Interviewer: The binder covers a largely helical, glutamate-rich surface of bacterial S-adenosylmethionine decarboxylase proenzyme. It is an antibody Fv, numbered sequentially along each chain.

The target is: MASPIFIPKRTALGQHVLLELSQCPPGLLSDTGRLEEAMQEAAERMGATIVSSHFHKFSPYGASGVVIIQESHLTLHTWPEHGYAAVDIFTCGDIDLGTGANFLAKALQAGQWEWAAHDRGPS

The starting design is: VH: QVQLVQSGAEVKKPGASVKVSCKAFGYTFTLYTIHWVRQAPGQGLEWVGWIDSFDESTRYAQKFQGRVTMTRDTSISTAYMELSRLRSDDTAVYYCARFPYYLSPKRRMYWGQGTMVTVSS VL: DIQMTQSPSSVSASVGDRVTIACQASQSFNFLLNWYQQRPGKAPQLLIYKASNLESGVPSRFSGSGSGTDFTLTINSLQPEDFATYYCQQRSVRSLTFGGGTKLEIK

Backbone model:
């Protein structure tokens, strides 16, 4: 049973969540359309304001993408051959990072996940 | 093409229940929330609630709390709304809809065609 | 739930008239304001989103304005196809509410 992700309260100008998603289906990690949908929906669920997004599929494997939000950004890079996705969520706004991280872990069908949160900027 | 297709019209007696279905096409069903809205004849639009297809969480408008249940079946990309203890003033067209919070050329809203539910003796 | 008060409930106007419809929210934060047009027998269609942005394909005679709790839909130079019912809608992260509607009728 997967545990919910709880992100600590921010104490600086911004907060950066690094999300490690493992045991993801390789086909999903190559599908830039579905990755873009998931990342955009994560941004909406966090209460972020989407500005734009761009996703690129690499040959022979993998994808990379970004969703720009008014509150900063989300990014993703996938290694389908390892069943692995590296996600980051950076915000200077007051948005629900835990909701976004939990959504992405489930939406990318990760079998395991780990996360870290880092305050960014002078305190 | 994104499309929401609802079940057909229903006629019910007071005290009965009705379950309306909403089948989704053309998008990843499990990523989005489905809203339900009704409109009684000659009346305005009334939000009933939403179900999140992702985790089956729900929120109901206060007026319907205790009488409405929303569920979904991800294997057939279908959302359901069940309204119990029907009264004549529940006679309405019931719509399902995908309402993204932020709209853009790539994030649009879509409505089902509506389902007429008639409650009469 | 946020309450939406829409006025007037109906208005009679002639082709070419300018019409203004008002919508007032019970609180001033954490929602987006949308406007819908509904013709008889049809599902509502989005007209304006985020208070002032026209949906694709909506004629420029429609405009939206306002902020906080007070919002306005304006139709300049009414056309025959504009005789319909108009709804405002608040959209928050957790809910949405429609105004009571304004029926625009031909005089």
């Amino acid at each position: 049973m997967a545990s919910p992700i709880f992100i600590p309260k921010r104490t600086a100008l911004g907060q950066h969540v690094l999300l490690e998603l493992s045991q993801c289906p390789p086909g999903l990690l190559s599908d830039t359309g579905r990755l873009e949908e998931a990342m955009q929906e994560a941004a909406e669920r966090m209460g972020a304001t989407i500005v734009s997004s761009h996703f690129h599929k690499f040959s022979p494997y993998g994808a990379s993408g970004v969703v720009i939000i008014q509150e900063s950004h989300l990014t993703l890079h996938t290694w389908p051959e390892h069943g692995y996705a590296a996600v980051d969520i950076f915000t200077c706004g007051d948005i629900d990072l835990g909701t976004g991280a939990n959504f992405l872990a489930k939406a990318l069908q990760a079998g395991q996940w780990e996360w870290a949160a880092h305050d960014r900027g002078p305190s | 093409q994104v499309q929401l297709v609802q079940s057909g019209a229903e006629v019910k007696k007071p005290g009965a229940s009705v379950k309306v279905s909403c089948k989704a096409f053309g998008y990843t069903f499990t990523l989005y929330t489905i809203h339900w809205v009704r409109q009684a004849p000659g009346q305005g639009l009334e939000w009933v609630g939403w179900i999140d297809s992702f985790d089956e969480s729900t929120r109901y408008a206060q007026k319907f709390q205790g009488r409405v249940t929303m569920t979904r079946d991800t294997s057939i990309s279908t959302a359901y709304m069940e309204l119990s203890r029907l009264r004549s003033d529940d006679t309405a067209v019931y719509y399902c809809a995908r309402f993204p919070y932020y709209l853009s050329p790539k994030r649009r809203m879509y409505w089902g065609q509506g389902t007429m539910v008639t409650v009469s003796s | 739930d946020i309450q939406m008060t829409q006025s007037p409930s109906s208005v009679s106007a002639s082709v070419g008239d300018r019409v203004t419809i008002a919508c007032q929210a019970s609180q001033s934060f954490n929602f987006l304001l949308n406007w819908y047009q509904q013709r008889p027998g049809k599902a509502p269609q989005l007209l304006i989103y985020k208070a002032s942005n026209l949906e694709s394909g909506v004629p420029s005679r429609f405009s939206g304005s306002g902020s906080g709790t007070d919002f306005t839909l304006t139709i300049n130079s009414l056309q025959p196809e504009d005789f319909a019912t108009y709804y405002c809608q608040q959209r928050s992260v957790r809910s949405l509410t429609f105004g009571g509607g304004t029926k625009l009728e031909i005089k």

How do they meet?

Designer: Through the three heavy-chain binding loops, which mix salt bridges and hydrogen bonds with nonpolar packing. All structures and binding outcomes here are computational estimates, and none has been measured.

Interviewer: What happens with heavy-chain Thr30 to Asp?

Designer: The threonine has no consistent contact with the target. Predicted binding becomes much stronger, and this design becomes the baseline. The aspartate has no consistent partner either, so direct contacts don't explain the gain.

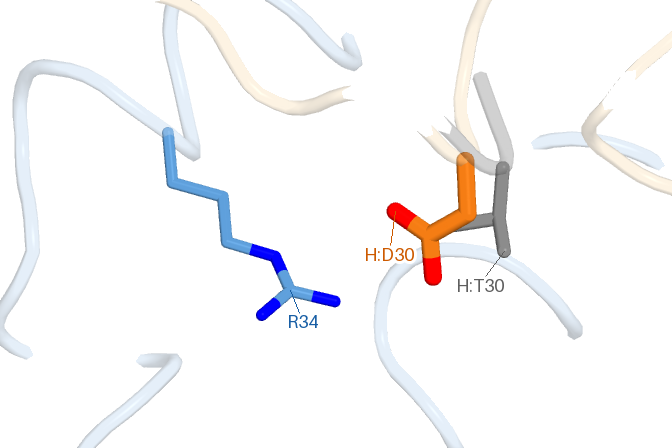
Heavy-chain Thr30 to Asp, with the old side chain gray, the new one orange and target Arg34 blue. Dashes in these pictures mark polar contacts in a single prediction; a bond that most other predictions lack is treated as absent in the text.

Interviewer: And heavy-chain Tyr101 to Lys with Arg107 to Ala?

Designer: The tyrosine rests against target Glu44 and forms a backbone hydrogen bond with it. The arginine touches target Gln40 and makes salt bridges with Glu41 and Glu44. The modelled interaction gets far weaker, and the binder cannot be placed reliably. Losing those bridges may matter, but either change could be responsible.

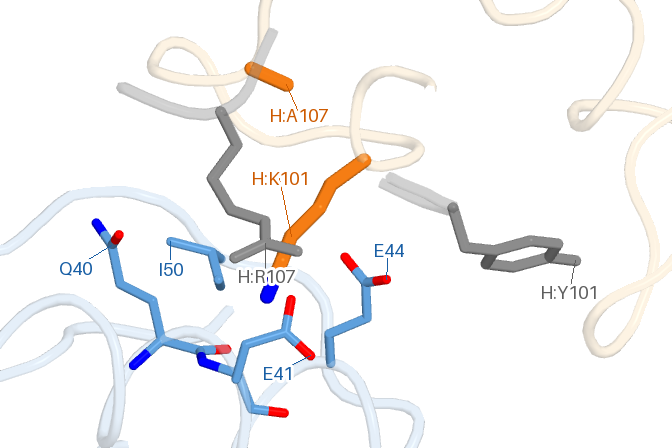
Heavy-chain Tyr101 to Lys and Arg107 to Ala, overlaid on the earlier pose beside target Gln40, Glu41 and Glu44.

Interviewer: What about heavy-chain Lys106 to Tyr?

Designer: The lysine pairs with target Glu36 and hydrogen-bonds to the backbone of target Ser53. Predicted binding is much weaker, with no dependable arrangement of the complex. A neutral ring presumably cannot replace the charge pairing.

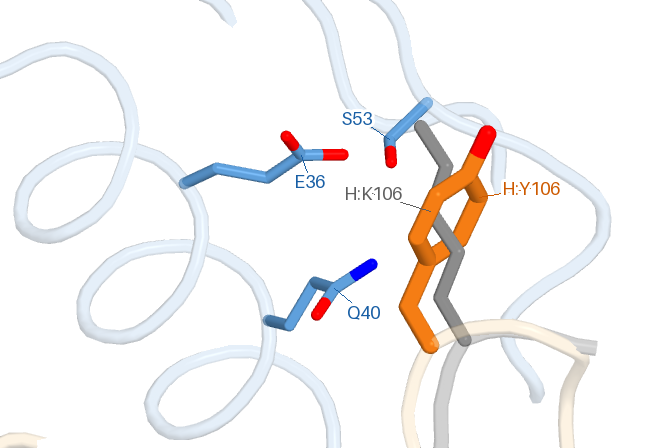
Heavy-chain Lys106 to Tyr, overlaid on the earlier pose beside target Glu36, Gln40 and Ser53.

Interviewer: Suppose heavy-chain Ser53 to Pro comes with Arg107 to Gly?

Designer: The serine has no regular target partner, while the arginine bridges target Glu41 and Glu44. This step greatly weakens the modelled interaction and leaves the pose uncertain. Glycine removes the charge and proline might distort its loop, but their effects can't be separated.

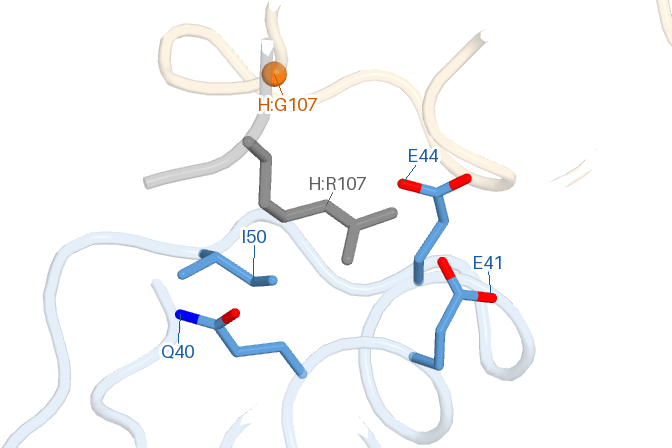
Heavy-chain Arg107 to Gly, overlaid on the earlier pose beside target Gln40, Glu41 and Glu44.

Interviewer: How do heavy-chain Leu31 to Trp and Tyr102 to Phe fare?

Designer: The leucine nestles against target Glu37, Ala38 and Phe103, and the tyrosine against target Ala48. Predicted binding comes out far weaker. Tryptophan additionally reaches target Arg34 and Ala107, and phenylalanine shifts to target Ile50, but heavy-chain Thr28 loses its hydrogen bonds to target Glu37. The extra packing may come at their expense, though neither change is tested alone.

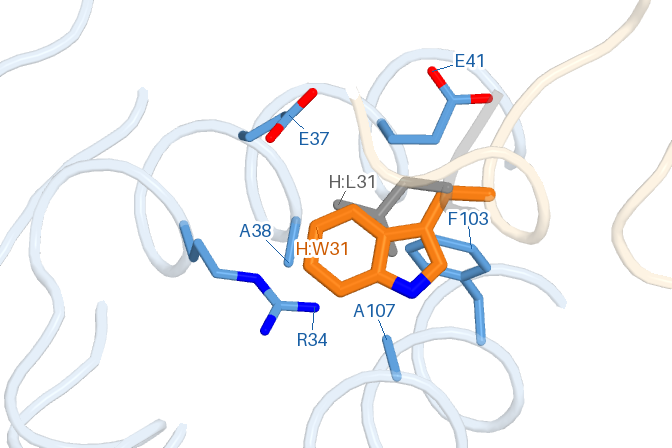
Heavy-chain Leu31 to Trp among target Arg34, Glu37, Ala38, Phe103 and Ala107.

Interviewer: And heavy-chain Tyr101 to Trp with Tyr102 to Ile?

Designer: These tyrosines lie against target Glu44 and Ala48, respectively. The modelled interaction weakens sharply, with no trustworthy pose to inspect. A larger ring or a branched neighbour might fit this loop poorly.

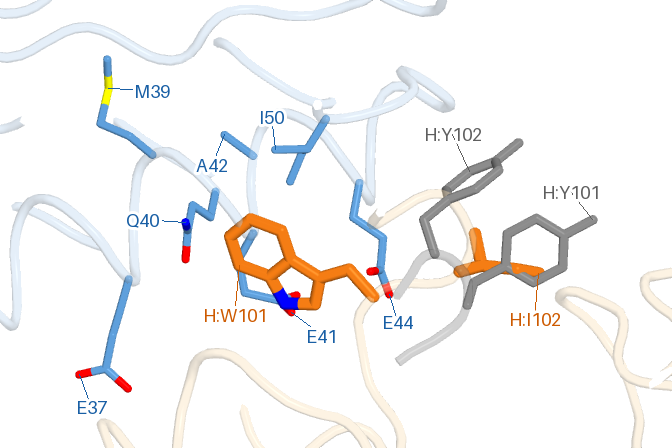
Heavy-chain Tyr101 to Trp and Tyr102 to Ile, overlaid on the earlier pose beside target Gln40, Glu44 and Ile50.

Interviewer: What does heavy-chain Pro100 to Gly do?

Designer: The proline only grazes target Glu44. Predicted binding is much weaker, and the binder's placement becomes doubtful. Proline restricts the backbone whereas glycine frees it, so this residue probably shapes the loop.

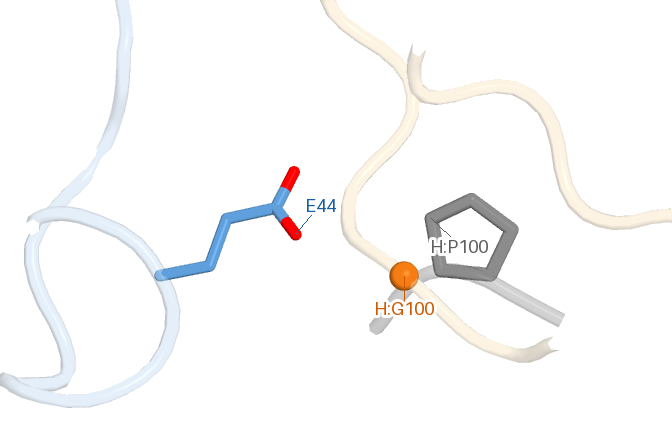
Heavy-chain Pro100 to Gly near target Glu44.

Interviewer: And heavy-chain Pro100 to Asn?

Designer: From the same light touch on target Glu44, the modelled interaction again gets far weaker. Asparagine finds no lasting contact. Heavy-chain Tyr101 loses its backbone bond to target Glu44, and heavy-chain Lys106 its bridge to target Glu36, suggesting that proline positions other residues in the loop.

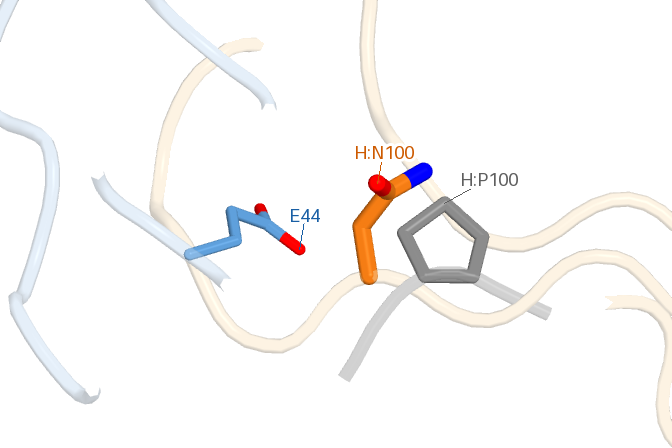
Heavy-chain Pro100 to Asn near target Glu44.

Interviewer: What comes of heavy-chain Tyr101 to Phe with Arg107 to Tyr?

Designer: Both original residues engage target Glu44, and the arginine also reaches target Gln40 and Glu41. Much weaker predicted binding follows, without a settled pose. Phenylalanine keeps the ring, so the missing charge is the likelier cause, though this step doesn't isolate it.

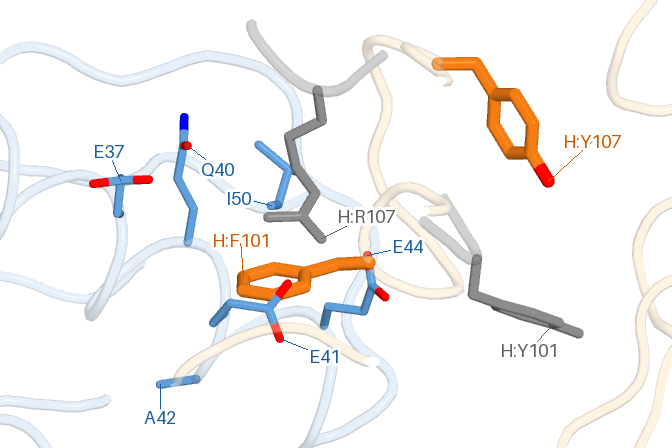
Heavy-chain Tyr101 to Phe and Arg107 to Tyr, overlaid on the earlier pose beside target Gln40, Glu41 and Glu44.

Interviewer: How about heavy-chain Thr28 to Leu?

Designer: The threonine touches target Arg34 and makes side-chain and backbone hydrogen bonds to target Glu37. The modelled interaction becomes much weaker. Leucine keeps the packing but loses those bonds, and a new backbone bond between heavy-chain Tyr102 and target Glu44 apparently cannot compensate. A small hydroxyl-bearing residue seems to suit this position.

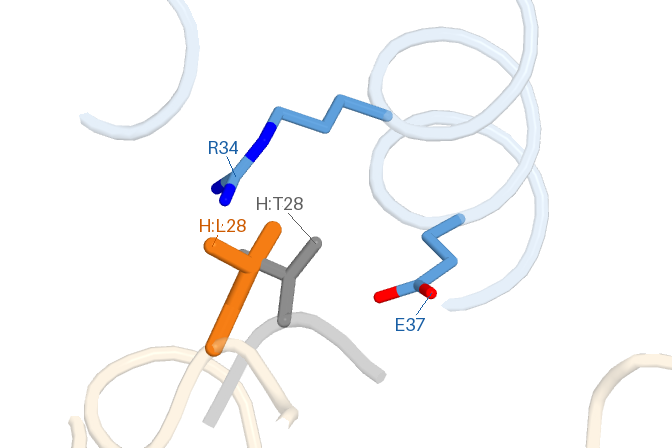
Heavy-chain Thr28 to Leu beside target Arg34 and Glu37.

Interviewer: And heavy-chain Pro100 to His with Arg107 to His?

Designer: The proline brushes target Glu44, and the arginine pairs with both it and Glu41. Predicted binding is far weaker, with the geometry unresolved. Histidine offers neither proline's rigidity nor arginine's reach and dependable charge, so both changes may contribute.

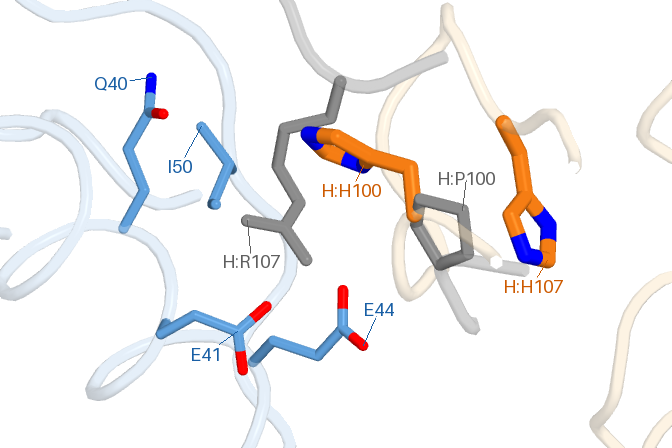
Heavy-chain Pro100 to His and Arg107 to His, overlaid on the earlier pose beside target Gln40, Glu41 and Glu44.

Interviewer: What about heavy-chain Arg107 to Trp alone?

Designer: That replaces the partner of target Gln40, Glu41 and Glu44. The modelled interaction gets much weaker, and no convincing pose emerges. Bulk may contribute, but every replacement tried here gives up a firm positive charge, which points to the salt bridges.

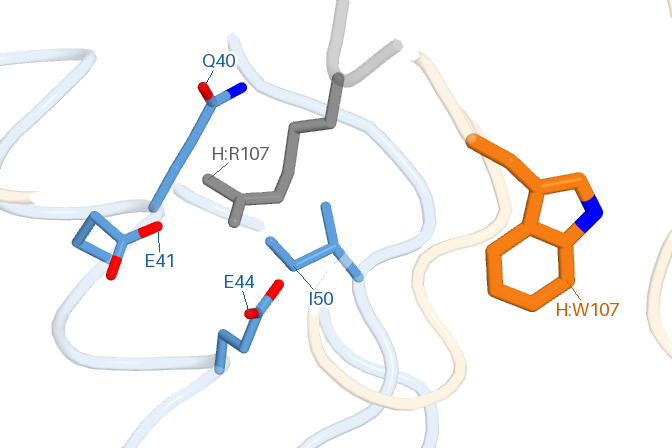
Heavy-chain Arg107 to Trp, overlaid on the earlier pose beside target Gln40, Glu41 and Glu44.

Interviewer: Suppose heavy-chain Phe54 to Glu accompanies Pro100 to Ala?

Designer: The phenylalanine lies against target Phe103, Lys106 and Ala107, while the proline skims target Glu44. Predicted binding weakens greatly, and the new contacts are uncertain. Putting a charge on a largely nonpolar patch could be costly, as could loosening the proline's loop.

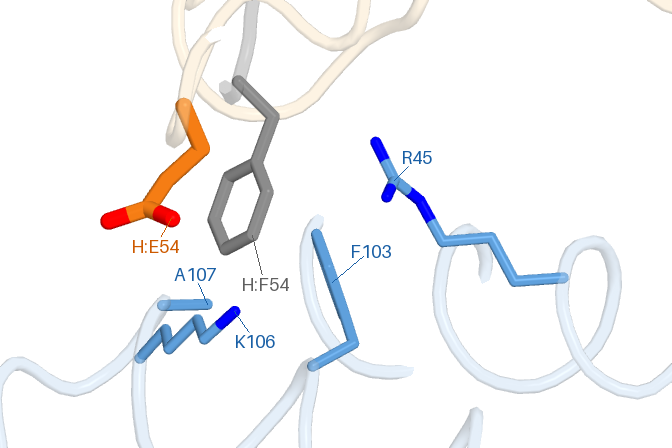
Heavy-chain Phe54 to Glu beside target Arg45, Phe103, Lys106 and Ala107.

Interviewer: What happens with heavy-chain Thr28 to Ser and Tyr32 to His?

Designer: Both old residues hydrogen-bond to target Glu37; the threonine also touches target Arg34, and the tyrosine target Glu41. The modelled interaction gets much stronger, so both changes join heavy-chain Asp30 in the baseline.

Serine keeps the bonds to target Glu37, and histidine hydrogen-bonds to both glutamates. Target Arg34, no longer against heavy-chain position 28, now forms a salt bridge with heavy-chain Asp30 and touches heavy-chain Leu31. Smaller side chains may let the loop settle more closely, but the credit belongs to the pair.

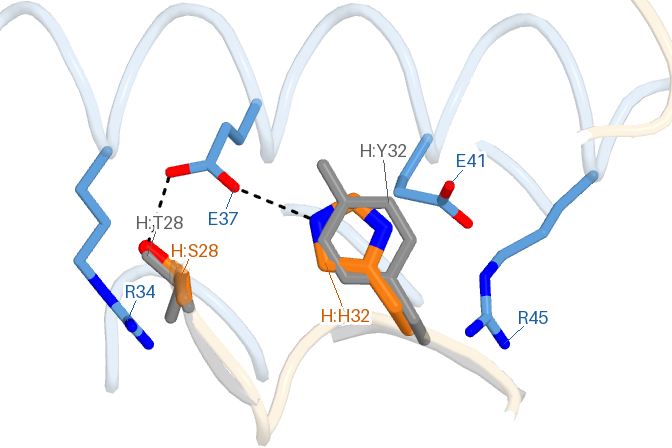
Heavy-chain Thr28 to Ser and Tyr32 to His beside target Arg34, Glu37, Glu41 and Arg45.

Interviewer: And heavy-chain Tyr101 to Pro?

Designer: The tyrosine still holds target Glu44 through packing and a backbone hydrogen bond. Predicted binding is weaker than for the new baseline. The binder shifts, with proline against target Gln40. Heavy-chain Tyr102 lets go of target Thr49, and heavy-chain Lys106 loses its bridge to target Glu36. Proline's constrained backbone, which lacks an amide hydrogen, probably disturbs the loop here.

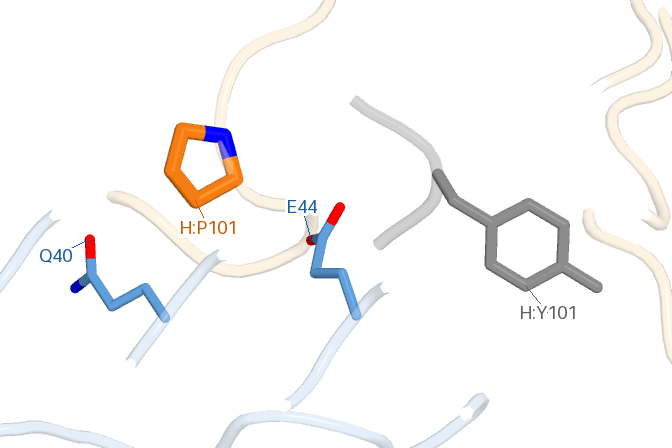
Heavy-chain Tyr101 to Pro beside target Gln40 and Glu44, with the old binder overlaid on the new pose.

Interviewer: What does heavy-chain Leu31 to Asp do?

Designer: The leucine now sits among target Arg34, Glu37, Ala38, Phe103 and Ala107, with a backbone bond to target Arg45. The modelled interaction is far weaker, and the binder has no clear placement. Aspartate probably sacrifices nonpolar packing and repels the glutamate. Together with the tryptophan variant, this suggests a preference for a medium-sized hydrophobic residue.

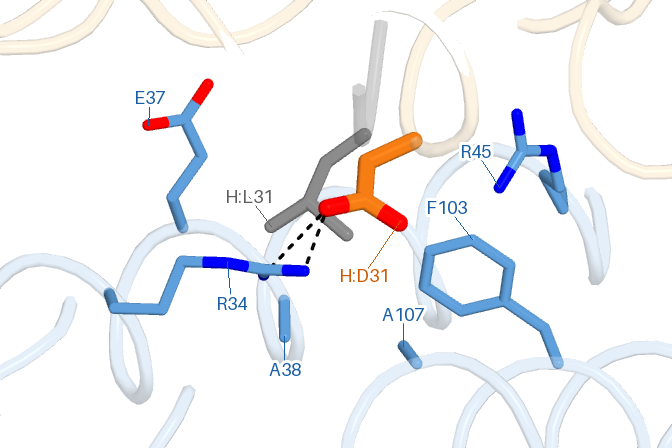
Heavy-chain Leu31 to Asp among target Arg34, Glu37, Ala38, Arg45, Phe103 and Ala107.

Interviewer: Which design comes out best overall?

Designer: The one carrying heavy-chain Thr28 to Ser, Thr30 to Asp and Tyr32 to His, with the light-chain sequence unchanged. Its interface is confidently modelled, and predicted binding is much stronger than at the start.

Its sequence is: VH: QVQLVQSGAEVKKPGASVKVSCKAFGYSFDLHTIHWVRQAPGQGLEWVGWIDSFDESTRYAQKFQGRVTMTRDTSISTAYMELSRLRSDDTAVYYCARFPYYLSPKRRMYWGQGTMVTVSS VL: DIQMTQSPSSVSASVGDRVTIACQASQSFNFLLNWYQQRPGKAPQLLIYKASNLESGVPSRFSGSGSGTDFTLTINSLQPEDFATYYCQQRSVRSLTFGGGTKLEIK

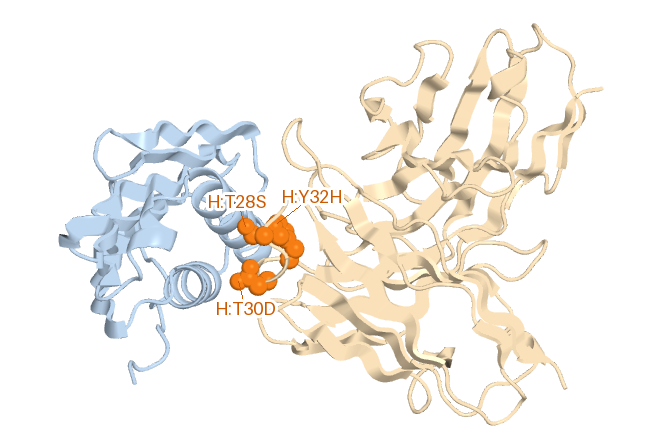
The final complex, with the target pale blue, the binder pale orange and side chains that differ from the start as orange spheres.

Interviewer: So what does this target want from a binder?

Designer: The predictions favor positive charges facing its glutamates: heavy-chain Lys106 for target Glu36, and heavy-chain Arg107 for target Glu41 and Glu44. They also favor compact hydrogen-bonding residues, heavy-chain Ser28 and His32 together, along target Glu37 and Glu41, with heavy-chain Asp30 opposite target Arg34.

Around target Phe103 and Ala107, they favor hydrophobic heavy-chain Leu31 and, less certainly, Phe54. Heavy-chain Pro100, Tyr101 and Tyr102 appear worth keeping for loop shape and contact with target Glu44 and Thr49. Heavy-chain Asp52 pairs with target Arg45, though no step tests it.

The predictions argue against trading salt bridges for aromatic bulk, putting charge into the nonpolar patch, or assuming that a proline is dispensable because it makes little contact.